Researcher: The target is an Imm33-like domain-containing protein from the Bacteroidota/Chlorobiota group: MNQEIKISRSDLIAKCDQYLNGEIKEKDFENYAWNLITEEHIDWEDDVISDIIYQWDSPEINFPITKQNIRLWKHQLETDEDLLVDYNLWNVHIDRQKKICEKYESKWNPINKKLKVGIGSDLNADPIHGLRHPEEKGITGWYIWTGEYSESEDFFQPMCAEHLLQIRPELIKYFGLDVGYRFLIDKKEYEDVWFDEKLITTE

The starting nanobody is: QWQLVESGGGLVQAGGSLRLSCTASGFTVSEYLVGWYRQTAGNEREWVAFINTARNSLYADSVKGRFTISRDNAKNTVYLQMNSLKPEDTAVYYCAAEESPTPRFSWGQGTPVTVSS

Structure prediction before any mutation:
């Protein structure tokens, strides 16, 4: 006998309300999402439900579980309107940028998120390099890569900086560092940030 | 013209130690990112370690805890102290310095290291 477990929007809305009323915490969302994802006989009533559950399972690479974001997910479940991206684009990362700038004694010099960064390779290897040249028209001056640098014309691919929220959101905290700064990081805990005055005098 | 000259490679027993040296001319090593790569036949060069202008060092996972990169500014030289060597550390070791502001590296000619079992 096949027993399908149906998951509806009202099931998720009830979970949101439990959090907003203080009845459960962030860990409870992760546990709830994990249990549903591992069930063999789940009938997701629609794709919005499954998309939200996968986000709740991995908040560290999606959106943090906060009262604001839970209200936004509840709104999406009620209306289909997705406001998560608009409310989370830079707000969380701006605070992280300011902390990085304070730590490394840089003034906070944010980029326009719609301007281009240069991305070399798939950013999956260690270490990850980043450096900031002076801004040019349409270009932030940021270049990010892994592995050995290549002089080929297509080594760096242009990307709007805001798209890194979908690819490597942990890099966005460095984009408040002033022109002339650069970083070297790995996927674990290594972080090295320094100023290279040669980056600002080359032009 | 930038030049990098490696020395100190050779044959060593597993568990042994070697110290590689990279002496630079044409630039000041403390002003640039400098590091070590290694390469085995038929493979791409593998990053080993970096030392940056702020004196911080970063290592590949395969050598972390066994290798130490350091710099002697007075001698314009970067070192790689290699301890607890394993046969898989056998490679040609290259010193590399980044030609800031470009990410291009200047390379030495390499120094071979053989770790016998």
């Amino acid at each position: 006998m096949n027993q399908e477990i149906k998951i509806s929007r009202s099931d998720l809305i009830a979970k949101c309300d439990q959090y907003l009323n203080g009845e459960i915490k962030e860990k409870d969302f992760e546990n709830y999402a994990w249990n549903l994802i591992t069930e063999e006989h789940i009938d997701w009533e629609d794709d919005v439900i499954s998309d939200i559950i996968y986000q709740w399972d991995s908040p560290e690479i999606n959106f943090p579980i906060t009262k604001q974001n839970i209200r936004l997910w509840k709104h999406q479940l009620e209306t289909d309107e997705d406001l998560l991206v608009d409310y989370n684009l830079w707000n969380v990362h701006i605070d992280r940028q300011k902390k990085i700038c304070e730590k490394y004694e840089s003034k906070w010099n944010p980029i326009n998120k719609k301007l281009k960064v240069g991305i070399g390779s798939d950013l999956n290897a260690d270490p990850i390099h980043g450096l900031r040249h002076p801004e040019e028209k349409g270009i932030t001056g940021w270049y990010i890569w892994t592995g050995e640098y290549s002089e080929s014309e297509d080594f760096f691919q242009p990307m709007c900086a805001e798209h890194l929220l979908q690819i490597r959101p942990e890099l966005i905290k460095y984009f408040g560092l002033d022109v002339g700064y650069r970083f070297l990081i790995d996927k674990k805990e290594y972080e090295d940030v320094w100023f290279d005055e040669k980056l600002i005098t080359t032009e | 013209q930038w030049q990098l000259v490696e020395s100190g490679g050779g044959l060593v027993q597993a568990g042994g130690s070697l110290r590689l040296s990279c002496t630079a001319s044409g630039f000041t090593v403390s002003e640039y990112l400098v590091g070590w790569y290694r390469q085995t036949a038929g493979n791409e060069r593998e990053w080993v370690a970096f030392i940056n202008t702020a004196r911080n060092s970063l290592y590949a996972d395969s050598v972390k805890g066994r290798f130490t990169i350091s710099r002697d500014n007075a001698k314009n030289t970067v070192y790689l102290q290699m301890n607890s060597l394993k046969p898989e550390d056998t490679a040609v070791y290259y010193c590399a310095a980044e030609e800031s502001p470009t990410p291009r590296f200047s390379w030495g000619q390499g120094t071979p290291v053989t770790v016998s079992s």

How does it sit on the target?

Modeller: It has no reliably defined pose. Every structure and outcome discussed here is computed, not measured. Numbering is sequential along each chain, rather than by an antibody scheme, and each design is compared with the reference, the best one so far.

Researcher: What does p.Tyr32Ser in the nanobody's CDR1 do?

Modeller: It is predicted to impair binding. An aromatic ring gives way to a small polar side chain, but neither design has a dependable pose, so contacts cannot explain the result.

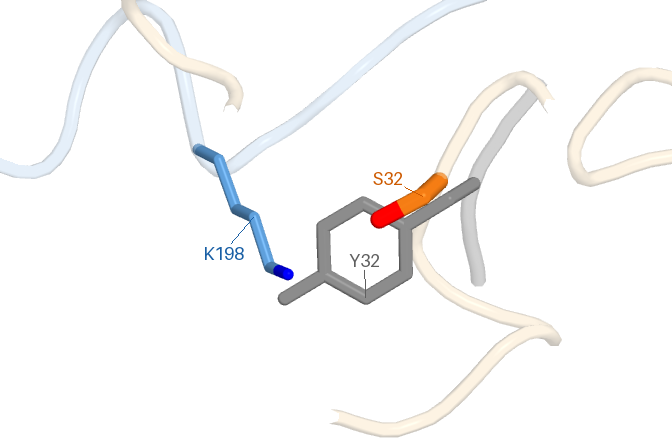
The p.Tyr32Ser site, with the old side chain gray, the new one orange and target Lys198 blue. Here and below, any dashes link polar atoms that lie close in one sampled model; a bond that most other predictions lack is treated as absent in the text.

Researcher: And p.Glu98Asp in CDR3?

Modeller: The calculation favors it, and it becomes the reference. A defined pose appears, with Asp98 forming a salt bridge to target Arg182, though near the like-charged target Asp196. The shorter side chain may position the same charge better.

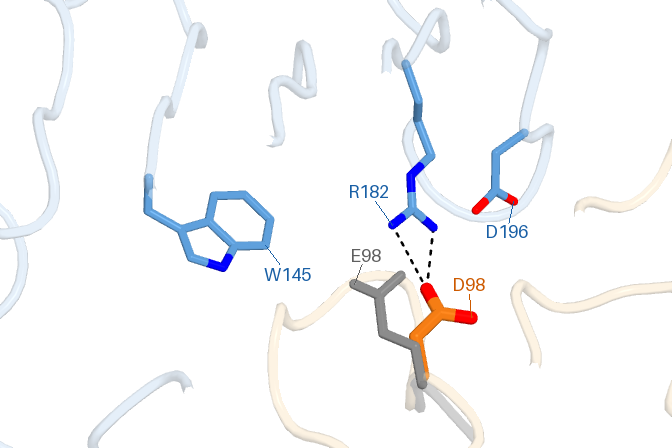
Mutation p.Glu98Asp beside target Trp145, Arg182 and Asp196.

Researcher: What about p.Ser57Thr + p.Pro103Leu, in CDR2 and CDR3?

Modeller: That design is far inferior by the score, and its placement becomes uncertain. In the reference, Ser57 has a backbone hydrogen bond with target Tyr190, while Pro103 rests against target Trp145, Tyr149 and Phe156. Leucine may fit those rings poorly, but either mutation could be responsible.

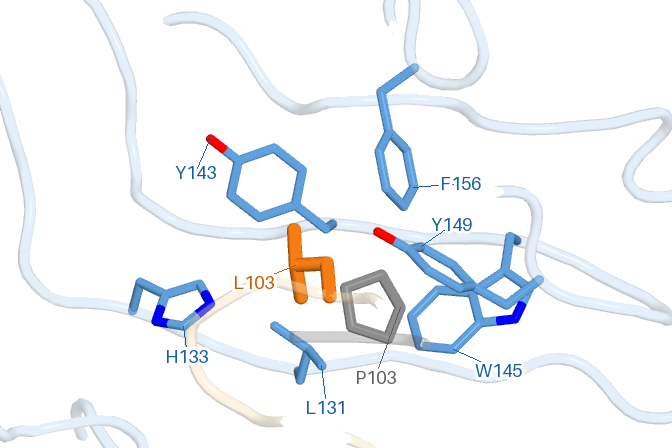
Mutation p.Pro103Leu among target residues including Trp145, Tyr149 and Phe156.

Researcher: How does p.Tyr32Glu fare?

Modeller: It is expected to be a much weaker binder. Tyr32 lies against target Lys198, and although glutamate could in principle pair with lysine, no clear pose remains. The ring's packing probably matters more than an opposite charge.

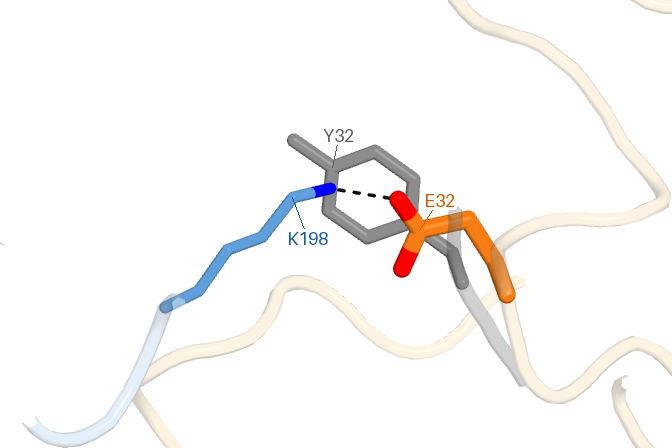
Mutation p.Tyr32Glu with target Lys198.

Researcher: And p.Phe50Gly + p.Pro101Gly, in CDR2 and CDR3?

Modeller: The calculation strongly disfavors the pair, with no settled pose. In the reference, Phe50 covers target Pro127, His129 and Leu184, while Pro101 meets target Leu199 and has a backbone hydrogen bond with target His133. Two glycines presumably remove packing surface and loosen the loops, though their effects cannot be separated.

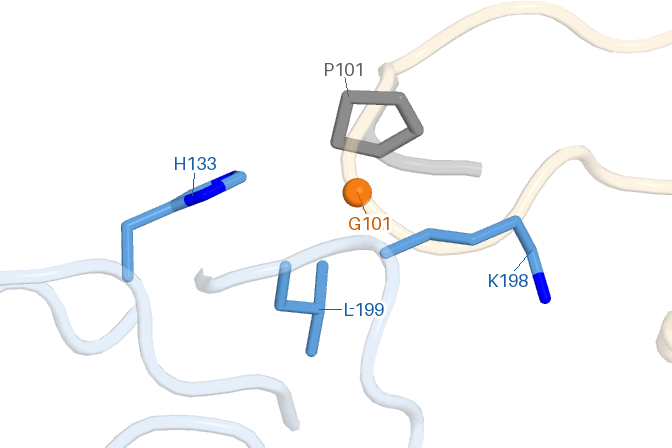
Mutation p.Pro101Gly laid onto the reference pose, with target His133, Lys198 and Leu199.

Researcher: What happens with p.Asn52Trp + p.Arg104Lys, in the same two loops?

Modeller: Predicted binding is severely impaired, and the pose is unresolved. In the reference, Asn52 hydrogen-bonds to target Asp192 and touches target Trp194. Arg104 lies along target Tyr149 and forms a salt bridge with target Glu151. Lysine keeps the charge, so bulky tryptophan is the likelier cause, but that is an inference.

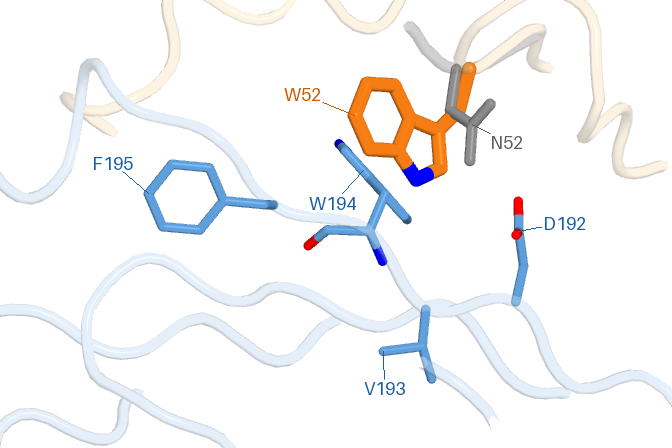
Mutation p.Asn52Trp laid onto the reference pose, near target Asp192 and Trp194.

Researcher: What about p.Pro103Trp?

Modeller: It is far inferior by the score. Proline's fit against target Trp145, Tyr149 and Phe156 gives way to no dependable placement. That aromatic cluster may lack room for a large ring.

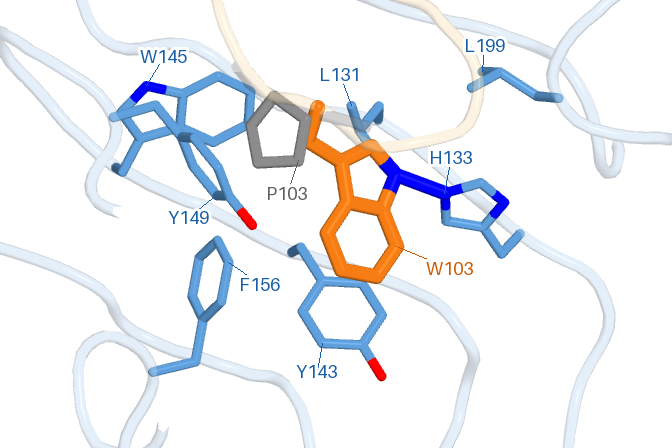
Mutation p.Pro103Trp with target residues including Trp145, Tyr149 and Phe156.

Researcher: And p.Asn52Arg?

Modeller: This is expected to be a much stronger binder, and it becomes the reference. Arg52 keeps the contact with target Trp194 and replaces the hydrogen bond to target Asp192 with a salt bridge. That pairing apparently outweighs losses elsewhere: binder Leu33 leaves target Trp194, and binder Asn56 and Ser57 lose their hydrogen bonds to target Asp192 and Tyr190, respectively.

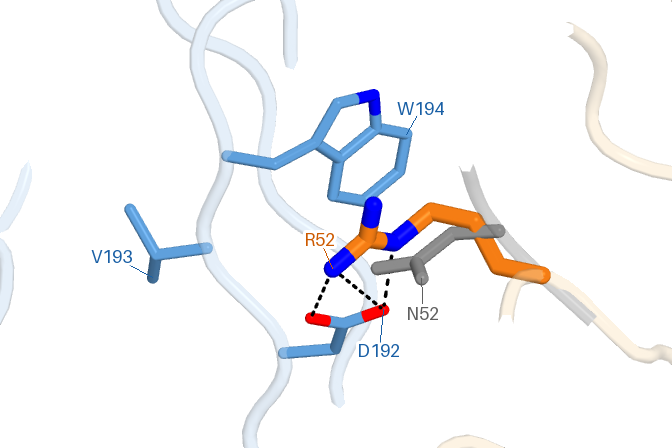
Mutation p.Asn52Arg beside target Asp192, Val193 and Trp194.

Researcher: How about p.Val34Met + p.Ser57Ile, in CDR1 and CDR2?

Modeller: The design is superior by the score, so both mutations are carried forward. Neither residue at 34 consistently contacts the target, and Ile57, like serine, only grazes target Tyr190. Binder Asn56 regains its hydrogen bond to target Asp192, while binder Trp47 and Leu58 lose contact with target Asp126 and Asp186, respectively. The benefit may be indirect, and neither mutation can be credited alone.

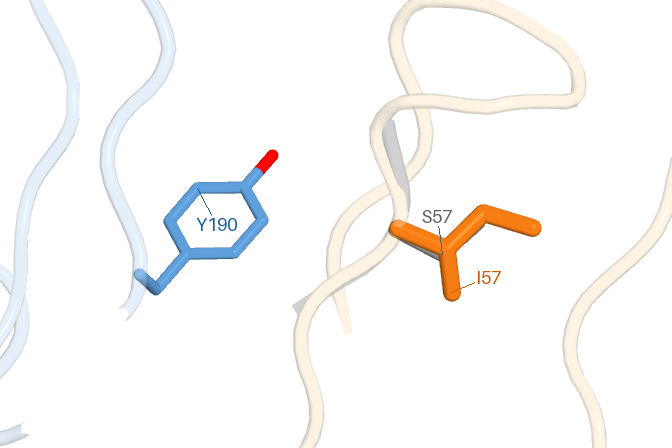
Mutation p.Ser57Ile next to target Tyr190.

Researcher: What does p.Pro103Gly do?

Modeller: It is predicted to impair binding. Where proline nestles against the aromatic cluster, glycine merely brushes target Leu131, Trp145, Tyr149 and Arg182. Binder Asp98 is no longer close to target Asp196, but any relief of repulsion seems insufficient to offset lost packing and rigidity.

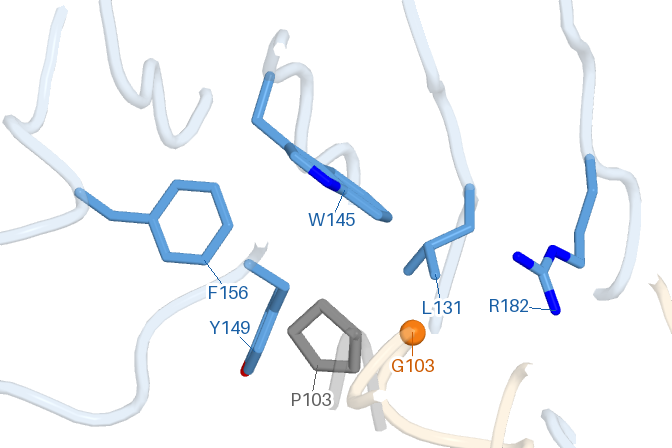
Mutation p.Pro103Gly with target Leu131, Trp145, Tyr149, Phe156 and Arg182.

Researcher: And p.Arg104Asn?

Modeller: It is about level by the score, so the reference keeps arginine. Asparagine still touches target Tyr149 and trades the salt bridge with target Glu151 for a hydrogen bond. A positive charge appears dispensable here.

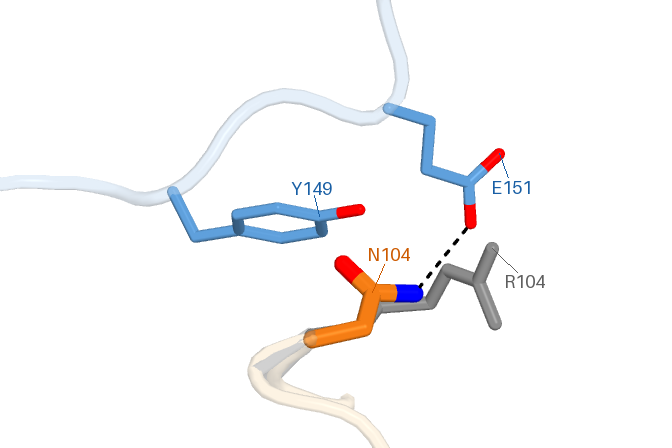
Mutation p.Arg104Asn beside target Tyr149 and Glu151.

Researcher: What about p.Tyr32Gln + p.Pro103Asn?

Modeller: The pair is heavily disfavored by the calculation. Gln32 scarcely reaches target Lys198, which tyrosine rests against. Asn103 keeps target Trp145 and Tyr149 as neighbors but exchanges Phe156 for Leu131. Losing the tyrosine ring and placing a polar amide among hydrophobic groups may both contribute.

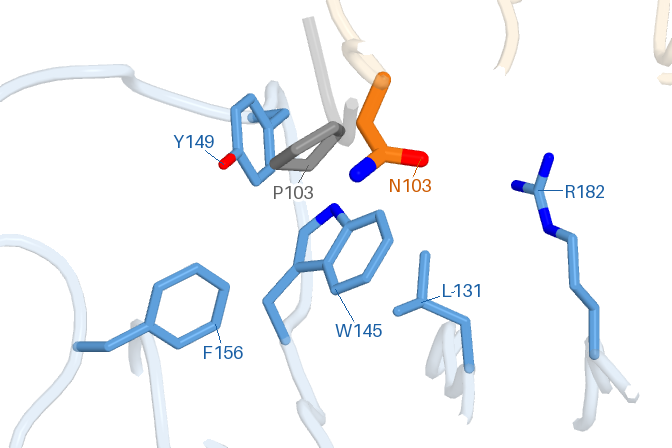
Mutation p.Pro103Asn among target Leu131, Trp145, Tyr149, Phe156 and Arg182.

Researcher: How does p.Arg52Phe fare?

Modeller: It is expected to be a far weaker binder, with no trustworthy pose. Phenylalanine could in principle stack on target Trp194, but it cannot replace arginine's salt bridge to target Asp192, which probably explains the drop.

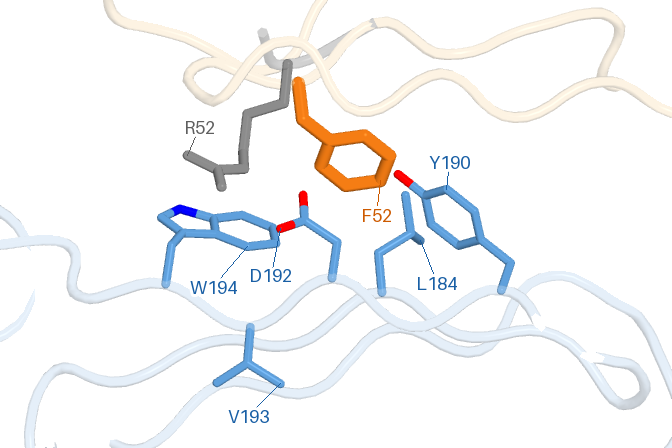
Mutation p.Arg52Phe laid onto the reference pose, near target Tyr190, Asp192 and Trp194.

Researcher: And p.Pro101Ile + p.Arg104Lys?

Modeller: This design is inferior by the score. Ile101 loses proline's backbone hydrogen bond with target His133 and its contact with target Leu199, and only skims target His133 and Lys198. Lys104 retains the contact with target Tyr149 and the salt bridge to target Glu151. That points toward position 101 without isolating it.

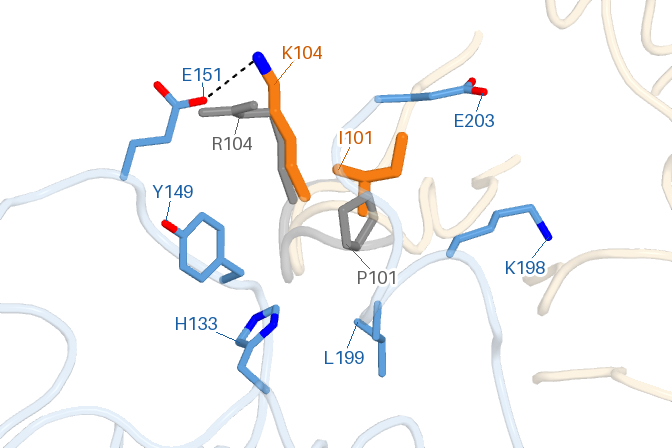
Mutations p.Pro101Ile + p.Arg104Lys with target residues including His133, Tyr149, Glu151 and Lys198.

Researcher: What happens with p.Arg52Asn?

Modeller: It is predicted to impair binding greatly. The charge that pairs with target Asp192 is gone, and so is a clear pose. Asparagine does support a pose in the design with Val34 and Ser57, so its effect seems to depend on the surrounding sequence.

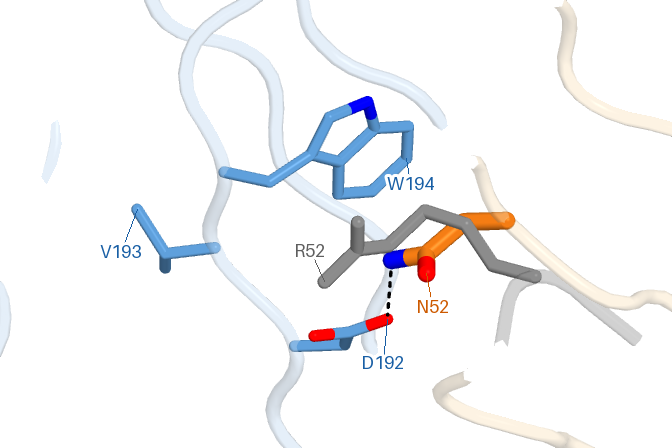
Mutation p.Arg52Asn with target Asp192, Val193 and Trp194.

Researcher: And p.Arg52Trp + p.Pro103Gly?

Modeller: The calculation strongly disfavors it and gives no reliable placement. It removes both the arginine paired with target Asp192 and the proline against the aromatic cluster. Glycine alone costs less, which suggests that tryptophan adds to the harm.

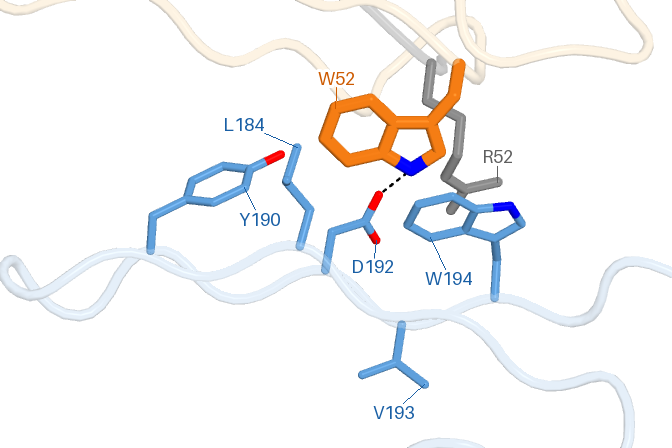
Mutation p.Arg52Trp near target Leu184, Tyr190, Asp192 and Trp194.

Researcher: Which design is best overall?

Modeller: The one carrying p.Val34Met + p.Asn52Arg + p.Ser57Ile + p.Glu98Asp is far superior to the start by the score and has a confidently predicted interface. Its sequence is: QWQLVESGGGLVQAGGSLRLSCTASGFTVSEYLMGWYRQTAGNEREWVAFIRTARNILYADSVKGRFTISRDNAKNTVYLQMNSLKPEDTAVYYCAADESPTPRFSWGQGTPVTVSS

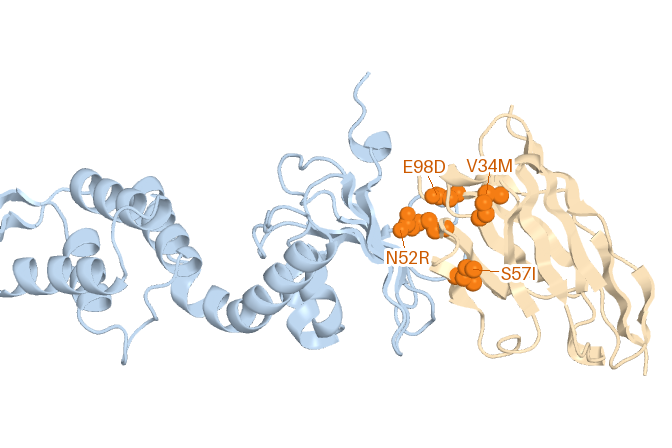
The whole final complex, with the target pale blue, the binder pale orange and side chains that differ from the start as orange spheres.

Researcher: What does this target want from a binder?

Modeller: The predictions favor two well-placed charges: arginine at binder position 52, reaching target Asp192 while lying against target Trp194, and aspartate rather than glutamate at 98, facing target Arg182.

They also favor rings for packing. Compact Pro103 suits target Trp145, Tyr149 and Phe156, and Tyr32 suits target Lys198. Binder Phe50 and Pro101 look worth keeping, as do Met34 and Ile57, although the evidence for each comes from paired mutations. Position 104 is more tolerant, accepting a neutral hydrogen-bond donor toward target Glu151. Framework Arg45 and Asp61 add modelled salt bridges to target Glu148 and Lys188, respectively, but no mutation tests their importance.

The predictions argue against aromatic or short neutral residues at 52, against replacing Tyr32 with a small polar or acidic residue, and against either bulk or glycine at 103.